# Minibinder design against a Streptomyces lipoprotein

The target was a lipoprotein from an unclassified Streptomyces, possibly a single domain of it.

Target sequence: MNRHTRTGSLAATGAVTLLLTLTTACGVAHKGDVQPDAVEKQAHTFTTQTLDALRSTIGAPTTTTYENKWTKCATETPGQHRFEYVYAVTIPVPTSKAKPALAAARADFTRRGYTLAYVPNPSSGAGATPPKTKWIINLNVRTTSFLLYVDSDCVFTRHDPKTTS

Starting binder: SLEDVVARIDARMRARGFERDPIQVFRDGDSALVVLPFDNPRTGARARIFYDVPADEVALVAGELTSGDPRASFRNVLE

Backbone model:
């Protein structure tokens, strides 16, 4: 109750790290702590932030959700899966506004301290990763639209999220 | 061909310790954008290679291909 960890931490500073790890792991492989809803909210927040950064250039056009999907990550341990969330929207962008819209997005990513993605052809898109995360925020230029693609880290979720077929 | 491009990228990314998740395809009219999602289970590195099918070129590389210079890493994987 009151700081019972004191007994454990005092008795096993060197072995406590191993014993605490083993005690935590002794519950067998298990679900992680990440709530799927929290990841989805964060993805939508990144989407809204990016749309807000484009507002001065393209206004607030109606977007269309293209993807809203959880996927298993490649690495698996039996009974223990990691999942990533992809949220993608199509944003109407006139061809003449593509370049200034990309510049606005890059400026916002830079202002937020994000690490910019490598774009071999700067006219093709813009992207970034927030510091100390594995999130990917990406704009890809289409003919008269952008694809705004937001991809989470691979995480151990508290429960398996519904994957789409 | 797309299959040849994917096979080449797969081989080079696998040589760097990455595994590929299922390909994602985003269509918008005649436009198609293919996303090759890569994850390195040993290092935790993640990369997403965005390929523009009509243009037959890599549009963007997101994430971390390797440590070091991103331009050199891009050439080593995509050339």
């Amino acid at each position: 109750m009151n700081r019972h960890t004191r007994t454990g931490s005092l008795a096993a500073t060197g072995a406590v790290t191993l014993l605490l790890t083993l005690t935590t792991a002794c519950g067998v492989a298990h679900k992680g702590d990440v709530q799927p809803d929290a990841v989805e909210k964060q993805a939508h927040t990144f989407t809204t932030q990016t749309l807000d950064a484009l507002r001065s250039t393209i206004g607030a056009p109606t977007t269309t959700t293209y993807e809203n999907k959880w996927t298993k990550c490649a690495t698996e341990t039996p009974g223990q899966h990691r999942f990533e969330y992809v949220y993608a929207v199509t944003i109407p962008v006139p061809t003449s506004k593509a370049k200034p819209a990309l510049a606005a997005a890059r400026a916002d990513f830079t202002r937020r301290g994000y690490t910019l993605a490598y774009v071999p052809n700067p006219s093709s898109g813009a992207g970034a990763t927030p510091p100390k995360t594995k999130w990917i925020i990406n704009l890809n230029v289409r003919t008269t639209s952008f694809l705004l693609y937001v991809d989470s880290d691979c995480v151990f979720t508290r429960h398996d999220p519904k994957t789409t077929s | 061909s797309l299959e040849d491009v994917v096979a080449r990228i797969d081989a080079r990314m696998r040589a760097r310790g990455f595994e590929r998740d299922p390909i994602q395809v985003f269509r918008d009219g005649d436009s198609a954008l293919v996303v090759l999602p890569f994850d390195n289970p040993r290092t935790g590195a993640r990369a997403r290679i965005f390929y523009d099918v009509p243009a037959d070129e890599v549009a963007l590389v997101a994430g971390e291909l390797t440590s070091g210079d991103p331009r050199a890493s891009f050439r080593n994987v995509l050339e």

All structures and binding outcomes here were computed, and none came from an experiment.

## 1. D28H

D28, on the binder's first strand, hydrogen-bonded to target S145. With D28H in place, predicted binding fell sharply. The mutant could not be placed reliably on the target, so its contacts are unknown. The lost negative charge may have mattered, since target R142 lay nearby.

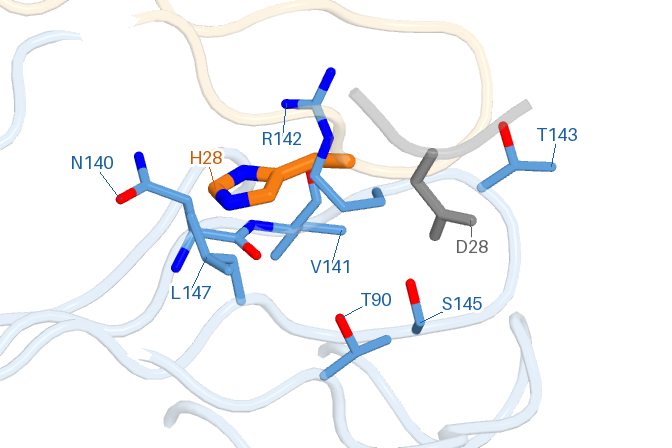
D28H overlaid on the earlier pose near target R142 and S145, with the old side chain gray, the new one orange and target residues blue. In every panel, a dashed line is a polar contact in that particular model; only those that persist from model to model count as bonds in the text.

## 2. F74Y

F74, in the binder's second helix, rested against target Y118 and P120. The computed verdict on F74Y: probably a neutral change. Tyrosine kept the same partners, suggesting that its hydroxyl added little to the ring's packing. The change was not kept.

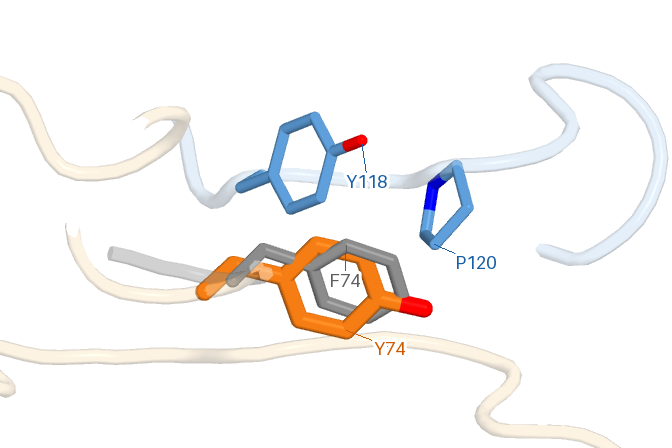
F74Y with target Y118 and P120.

## 3. F50Y and L65N

F50, on the binder's third strand, packed against target N138, N140 and Y149, while L65, on the fourth, had no stable partner. Predicted affinity after both changes was reduced. Y50 lay against target I136 and Y149, away from the asparagines, and N65 still made no lasting contact. The hydroxyl may have displaced the ring, though L65N could also have contributed.

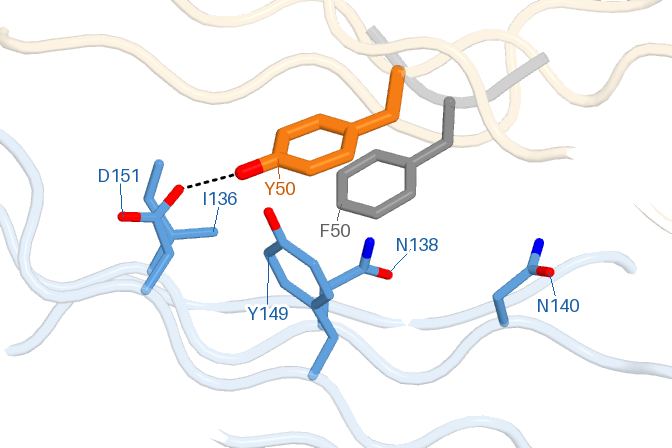
F50Y with target I136, N138, N140, Y149 and D151.

## 4. F50Y and V58L

F50Y was next paired with a change at binder loop residue V58, which only grazed target P120. This mutant showed diminished binding in the model. L58 packed against P120, and Y50 touched target I136 and hydrogen-bonded to D151. The pose shifted, and binder Q24 lost its hydrogen bond to target Y149. Both tyrosine mutants thus pointed to a preference for phenylalanine, without isolating it.

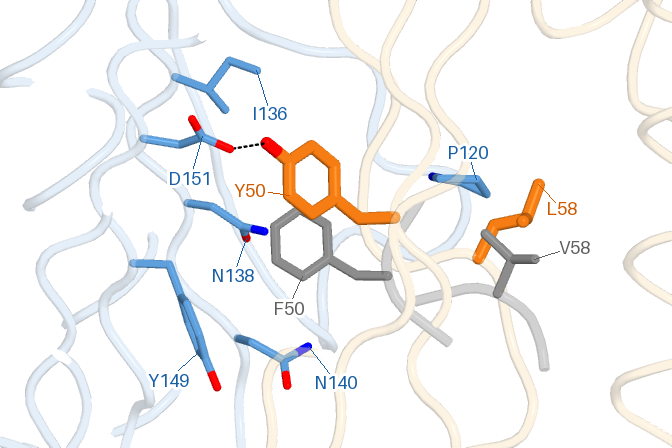
F50Y and V58L with target P120, I136, Y149 and D151.

## 5. F50M and L60R

F50 supplied the ring against target Y149, and L60, on the binder's fourth strand, lay against target A117, V119, G125, A126 and N138. The sequence containing F50M and L60R was predicted to bind far more loosely. No trustworthy pose emerged. Losing the ring or pushing a charge into a largely nonpolar patch could each have been responsible.

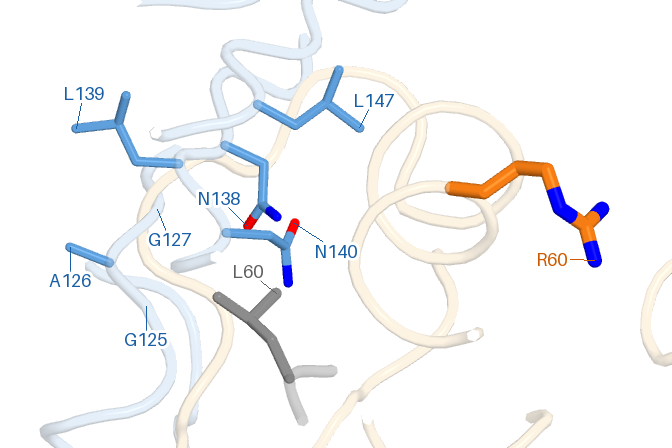
L60R overlaid on the earlier pose near target G125, A126 and N138.

## 6. G63V

G63, on the binder's fourth strand, had no consistent contact with the target. With G63V in place, predicted binding rose greatly, and this mutant became the running best.

V63 packed against target Y118 and paired with it backbone to backbone, a role V61 had held at the start. Valine favors strand geometry far more than glycine does, so it probably steadied this edge while adding a nonpolar surface. The pose shifted: binder L60 moved onto target P120, and binder D28 formed a salt bridge with target R142.

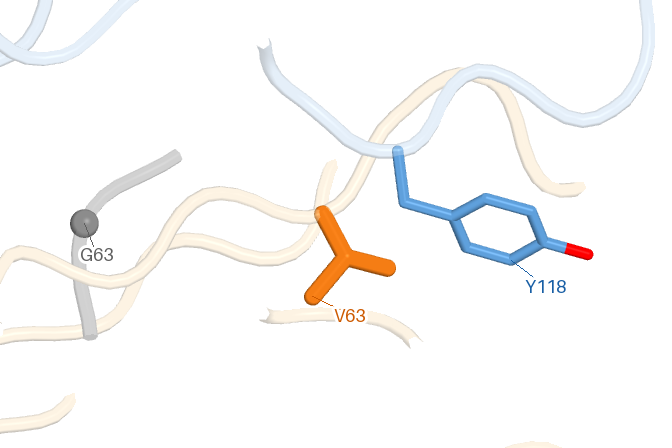
G63V with target Y118, the old binder overlaid on the new pose.

## 7. Q24M and D52R

Q24, on the binder's first strand, packed against and hydrogen-bonded to target Y149. D52, on the third, formed a salt bridge with target R142. The model rated the pair as probably a much worse binder than the running best. It docked differently, with M24 against target V119, G125, A126 and N138, and R52 unpartnered. Lost hydrogen bonding and charge reversal beside R142 were both plausible causes.

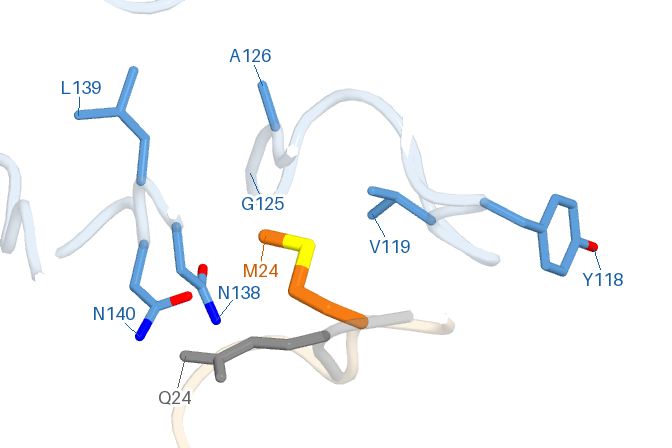
Q24M with target V119, G125, A126 and N138, the old binder overlaid on the new pose.

## 8. R20M

Binder loop residue R20 made no sustained contact with the target. Predicted affinity after R20M was essentially unchanged. Methionine found no partner either, which probably explains the indifference, and the change was not kept.

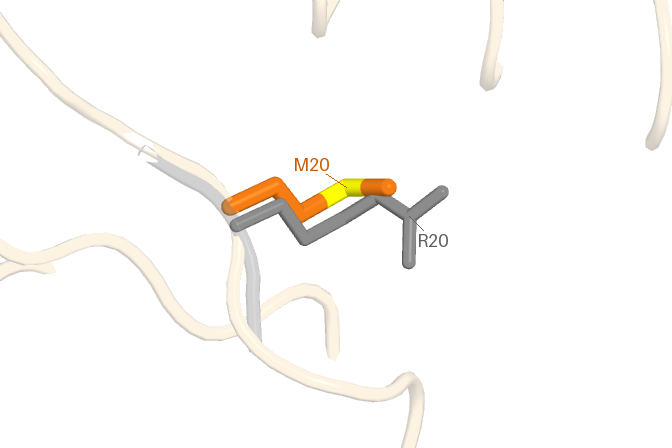
R20M, with no target residue close enough to draw.

## 9. D28H with V63 present

In the running best, binder D28 packed against target R142 and formed a salt bridge with it. Mutant D28H had greatly diminished computed binding. H28 lay against target Y66 in a shifted pose, and binder F26 lost contact with target L147. Mostly neutral histidine was likely a poor substitute for a carboxylate facing arginine.

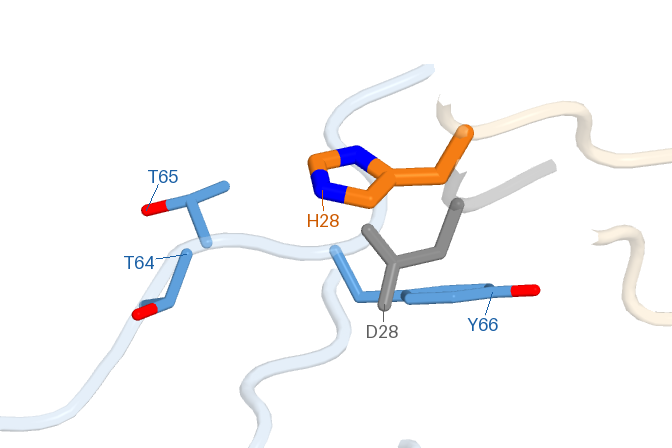
D28H with target T64, T65 and Y66, the old binder overlaid on the new pose.

## 10. D28Y

The same binder aspartate, paired with target R142, was changed to tyrosine. The resulting sequence was expected to bind much more loosely. Y28 touched target Y66, R142 and L147 and hydrogen-bonded to R142, but the pose moved and binder R46 lost its salt bridge to target E84. Extra packing apparently could not replace a small, charged side chain.

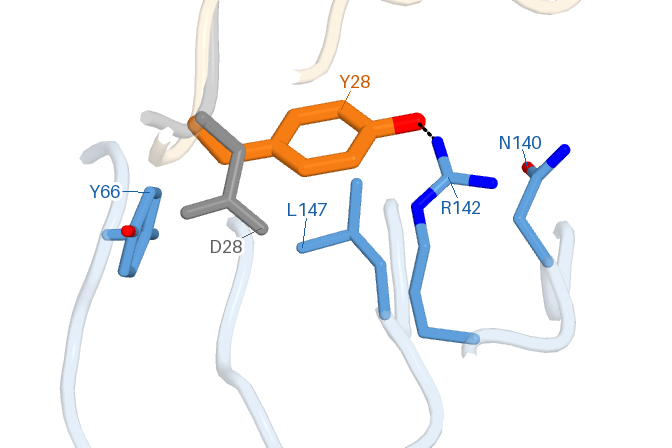
D28Y with target Y66, R142 and L147, the old binder overlaid on the new pose.

## 11. L33E and R48I

L33, on the binder's second strand, packed against target N140. R48, on the third, formed salt bridges with target E84 and D151 and lay against I136. With both changes in place, predicted binding fell steeply. In a shifted pose, E33 hydrogen-bonded to N140 and paired with target R142, while I48 touched target I136 and Y149. The new salt bridge seemingly failed to offset those lost, though the changes were not separated.

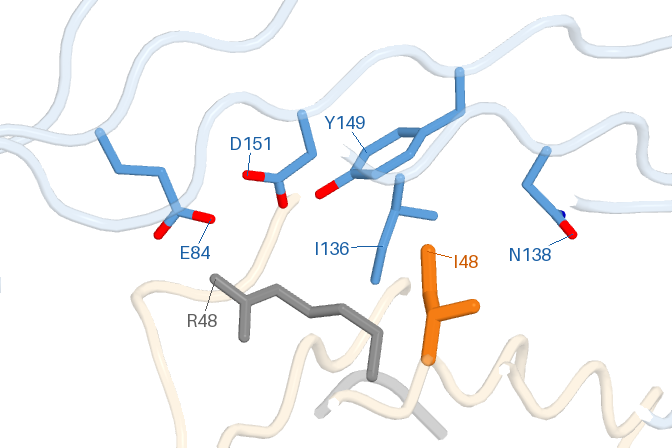
R48I with target E84, I136, Y149 and D151.

## 12. R48I and E64P

The change at salt-bridging R48 was combined with one at E64, on the binder's fourth strand. E64 touched target A117, G127 and I136 and hydrogen-bonded to N138 and the A128 backbone. The prediction was probably a far worse binder. The pose shifted, I48 lay against target I136 and D151 without balancing the acid, and P64 had no stable contact. Proline lacks a backbone NH and may also have distorted the strand.

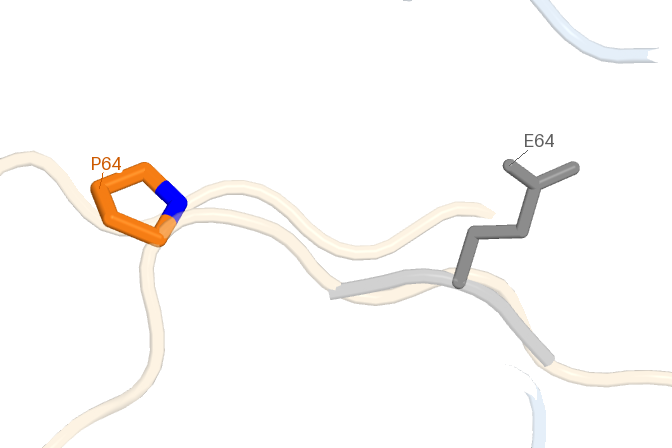
E64P, the old binder overlaid on the new pose, with no target residue close enough to draw.

## 13. P70A

P70, in the binder's second helix, rested on target A117 and Y118. Modelled affinity after P70A stayed about the same. Alanine only brushed Y118, suggesting that this packing contributed little. Proline was retained.

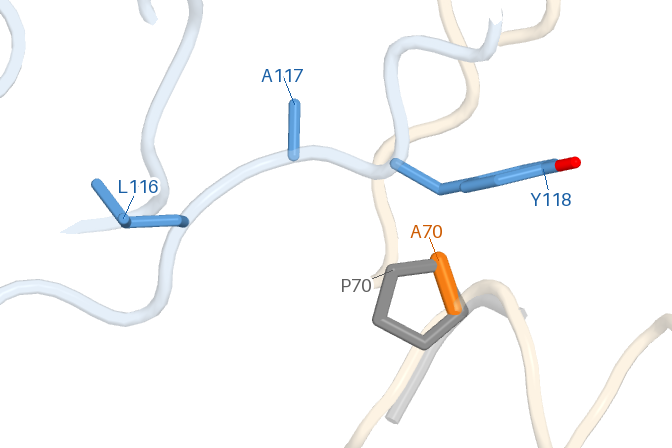
P70A with target L116, A117 and Y118.

## 14. D21N and S67D

Both positions lay in binder loops. D21 hydrogen-bonded to the backbone of target A74 but sat near the like-charged target E84, and S67 had no regular partner. The double mutant showed enhanced predicted binding and became the running best.

N21 kept the A74 bond, packed against target C73 and hydrogen-bonded to E84. The neutral amide plausibly turned repulsion into attraction. D67 made no lasting contact, but neither change was tested alone, so the credit remained uncertain.

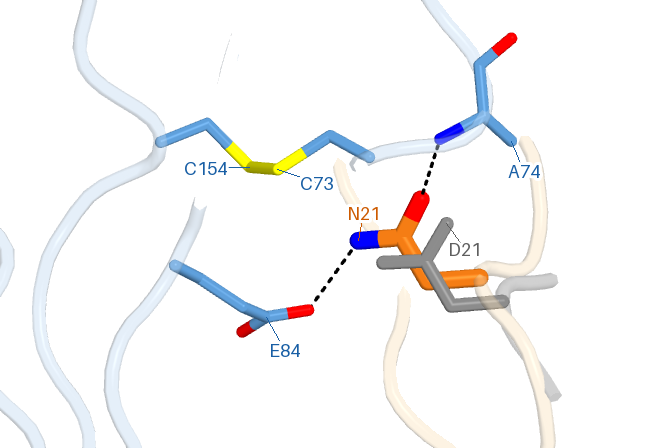
D21N with target C73, A74, E84 and C154.

## 15. R48V

Binder R48 still bridged target E84 and D151 and packed against I136. The sequence containing R48V was predicted to bind far more loosely than the running best. Valine kept only the I136 contact, and binder N21 lost its bond to E84. This single change supported what the isoleucine mutants had suggested: the acidic patch needed arginine's charge and reach.

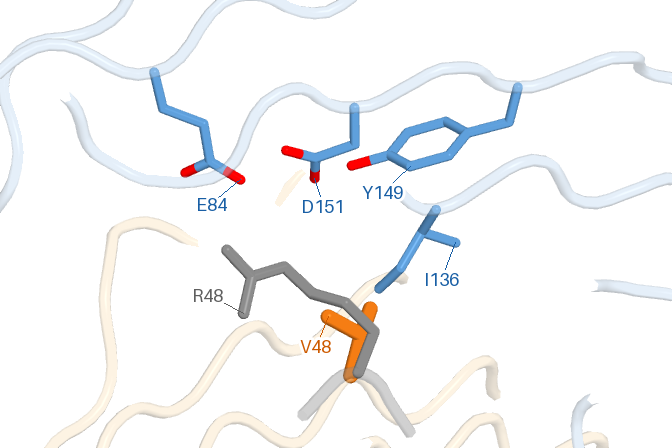
R48V with target E84, I136, Y149 and D151.

## 16. F50A

Binder F50 now packed against target N138 and Y149. With F50A in place, predicted binding fell. Alanine made no stable contact, and binder Q24 left Y149 to hydrogen-bond with target D151. The ring probably filled space that helped hold neighboring contacts in position.

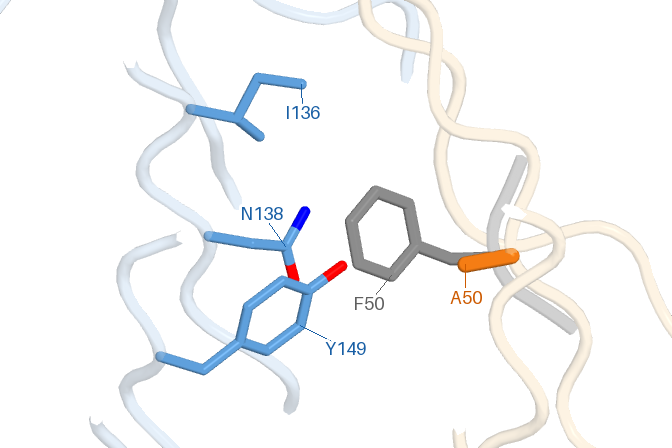
F50A with target I136, N138 and Y149.

## What the target favors

The best design overall was mutant 14, carrying D21N, G63V and S67D, and it was predicted to bind far better than the start.

Final binder: SLEDVVARIDARMRARGFERNPIQVFRDGDSALVVLPFDNPRTGARARIFYDVPADEVALVAVELTDGDPRASFRNVLE

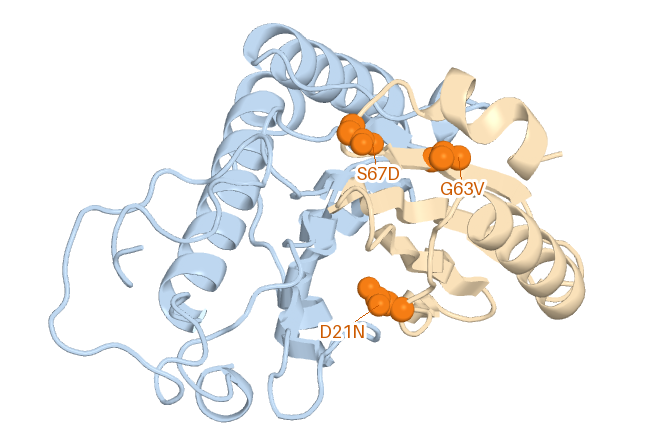
The final complex, with the target pale blue, the binder pale orange and side chains that differ from the start as orange spheres.

The predictions favored matched charges on the binder's strands. R48, alongside the unvaried R46, faced the acidic patch at target E84 and D151, while D28 and D52 faced target R142. A neutral amide at binder position 21 appeared to suit the approach to E84 better than an acid.

Between these charged regions, binder F26 and F50 packed around target Y149, which also hydrogen-bonded to binder Q24. On the fourth strand, the models favored valine over glycine at 63, against target Y118, with binder E64 making polar contacts beside it. The tested changes at binder positions 20, 70 and 74 made little difference.

The predictions argued most directly against uncharged aromatic residues at 28, short nonpolar residues at 48 and removing the ring at 50. Tyrosine or methionine at 50, methionine at 24, glutamate at 33, arginine at 52 or 60 and proline at 64 also fared poorly, though only in combination with other changes.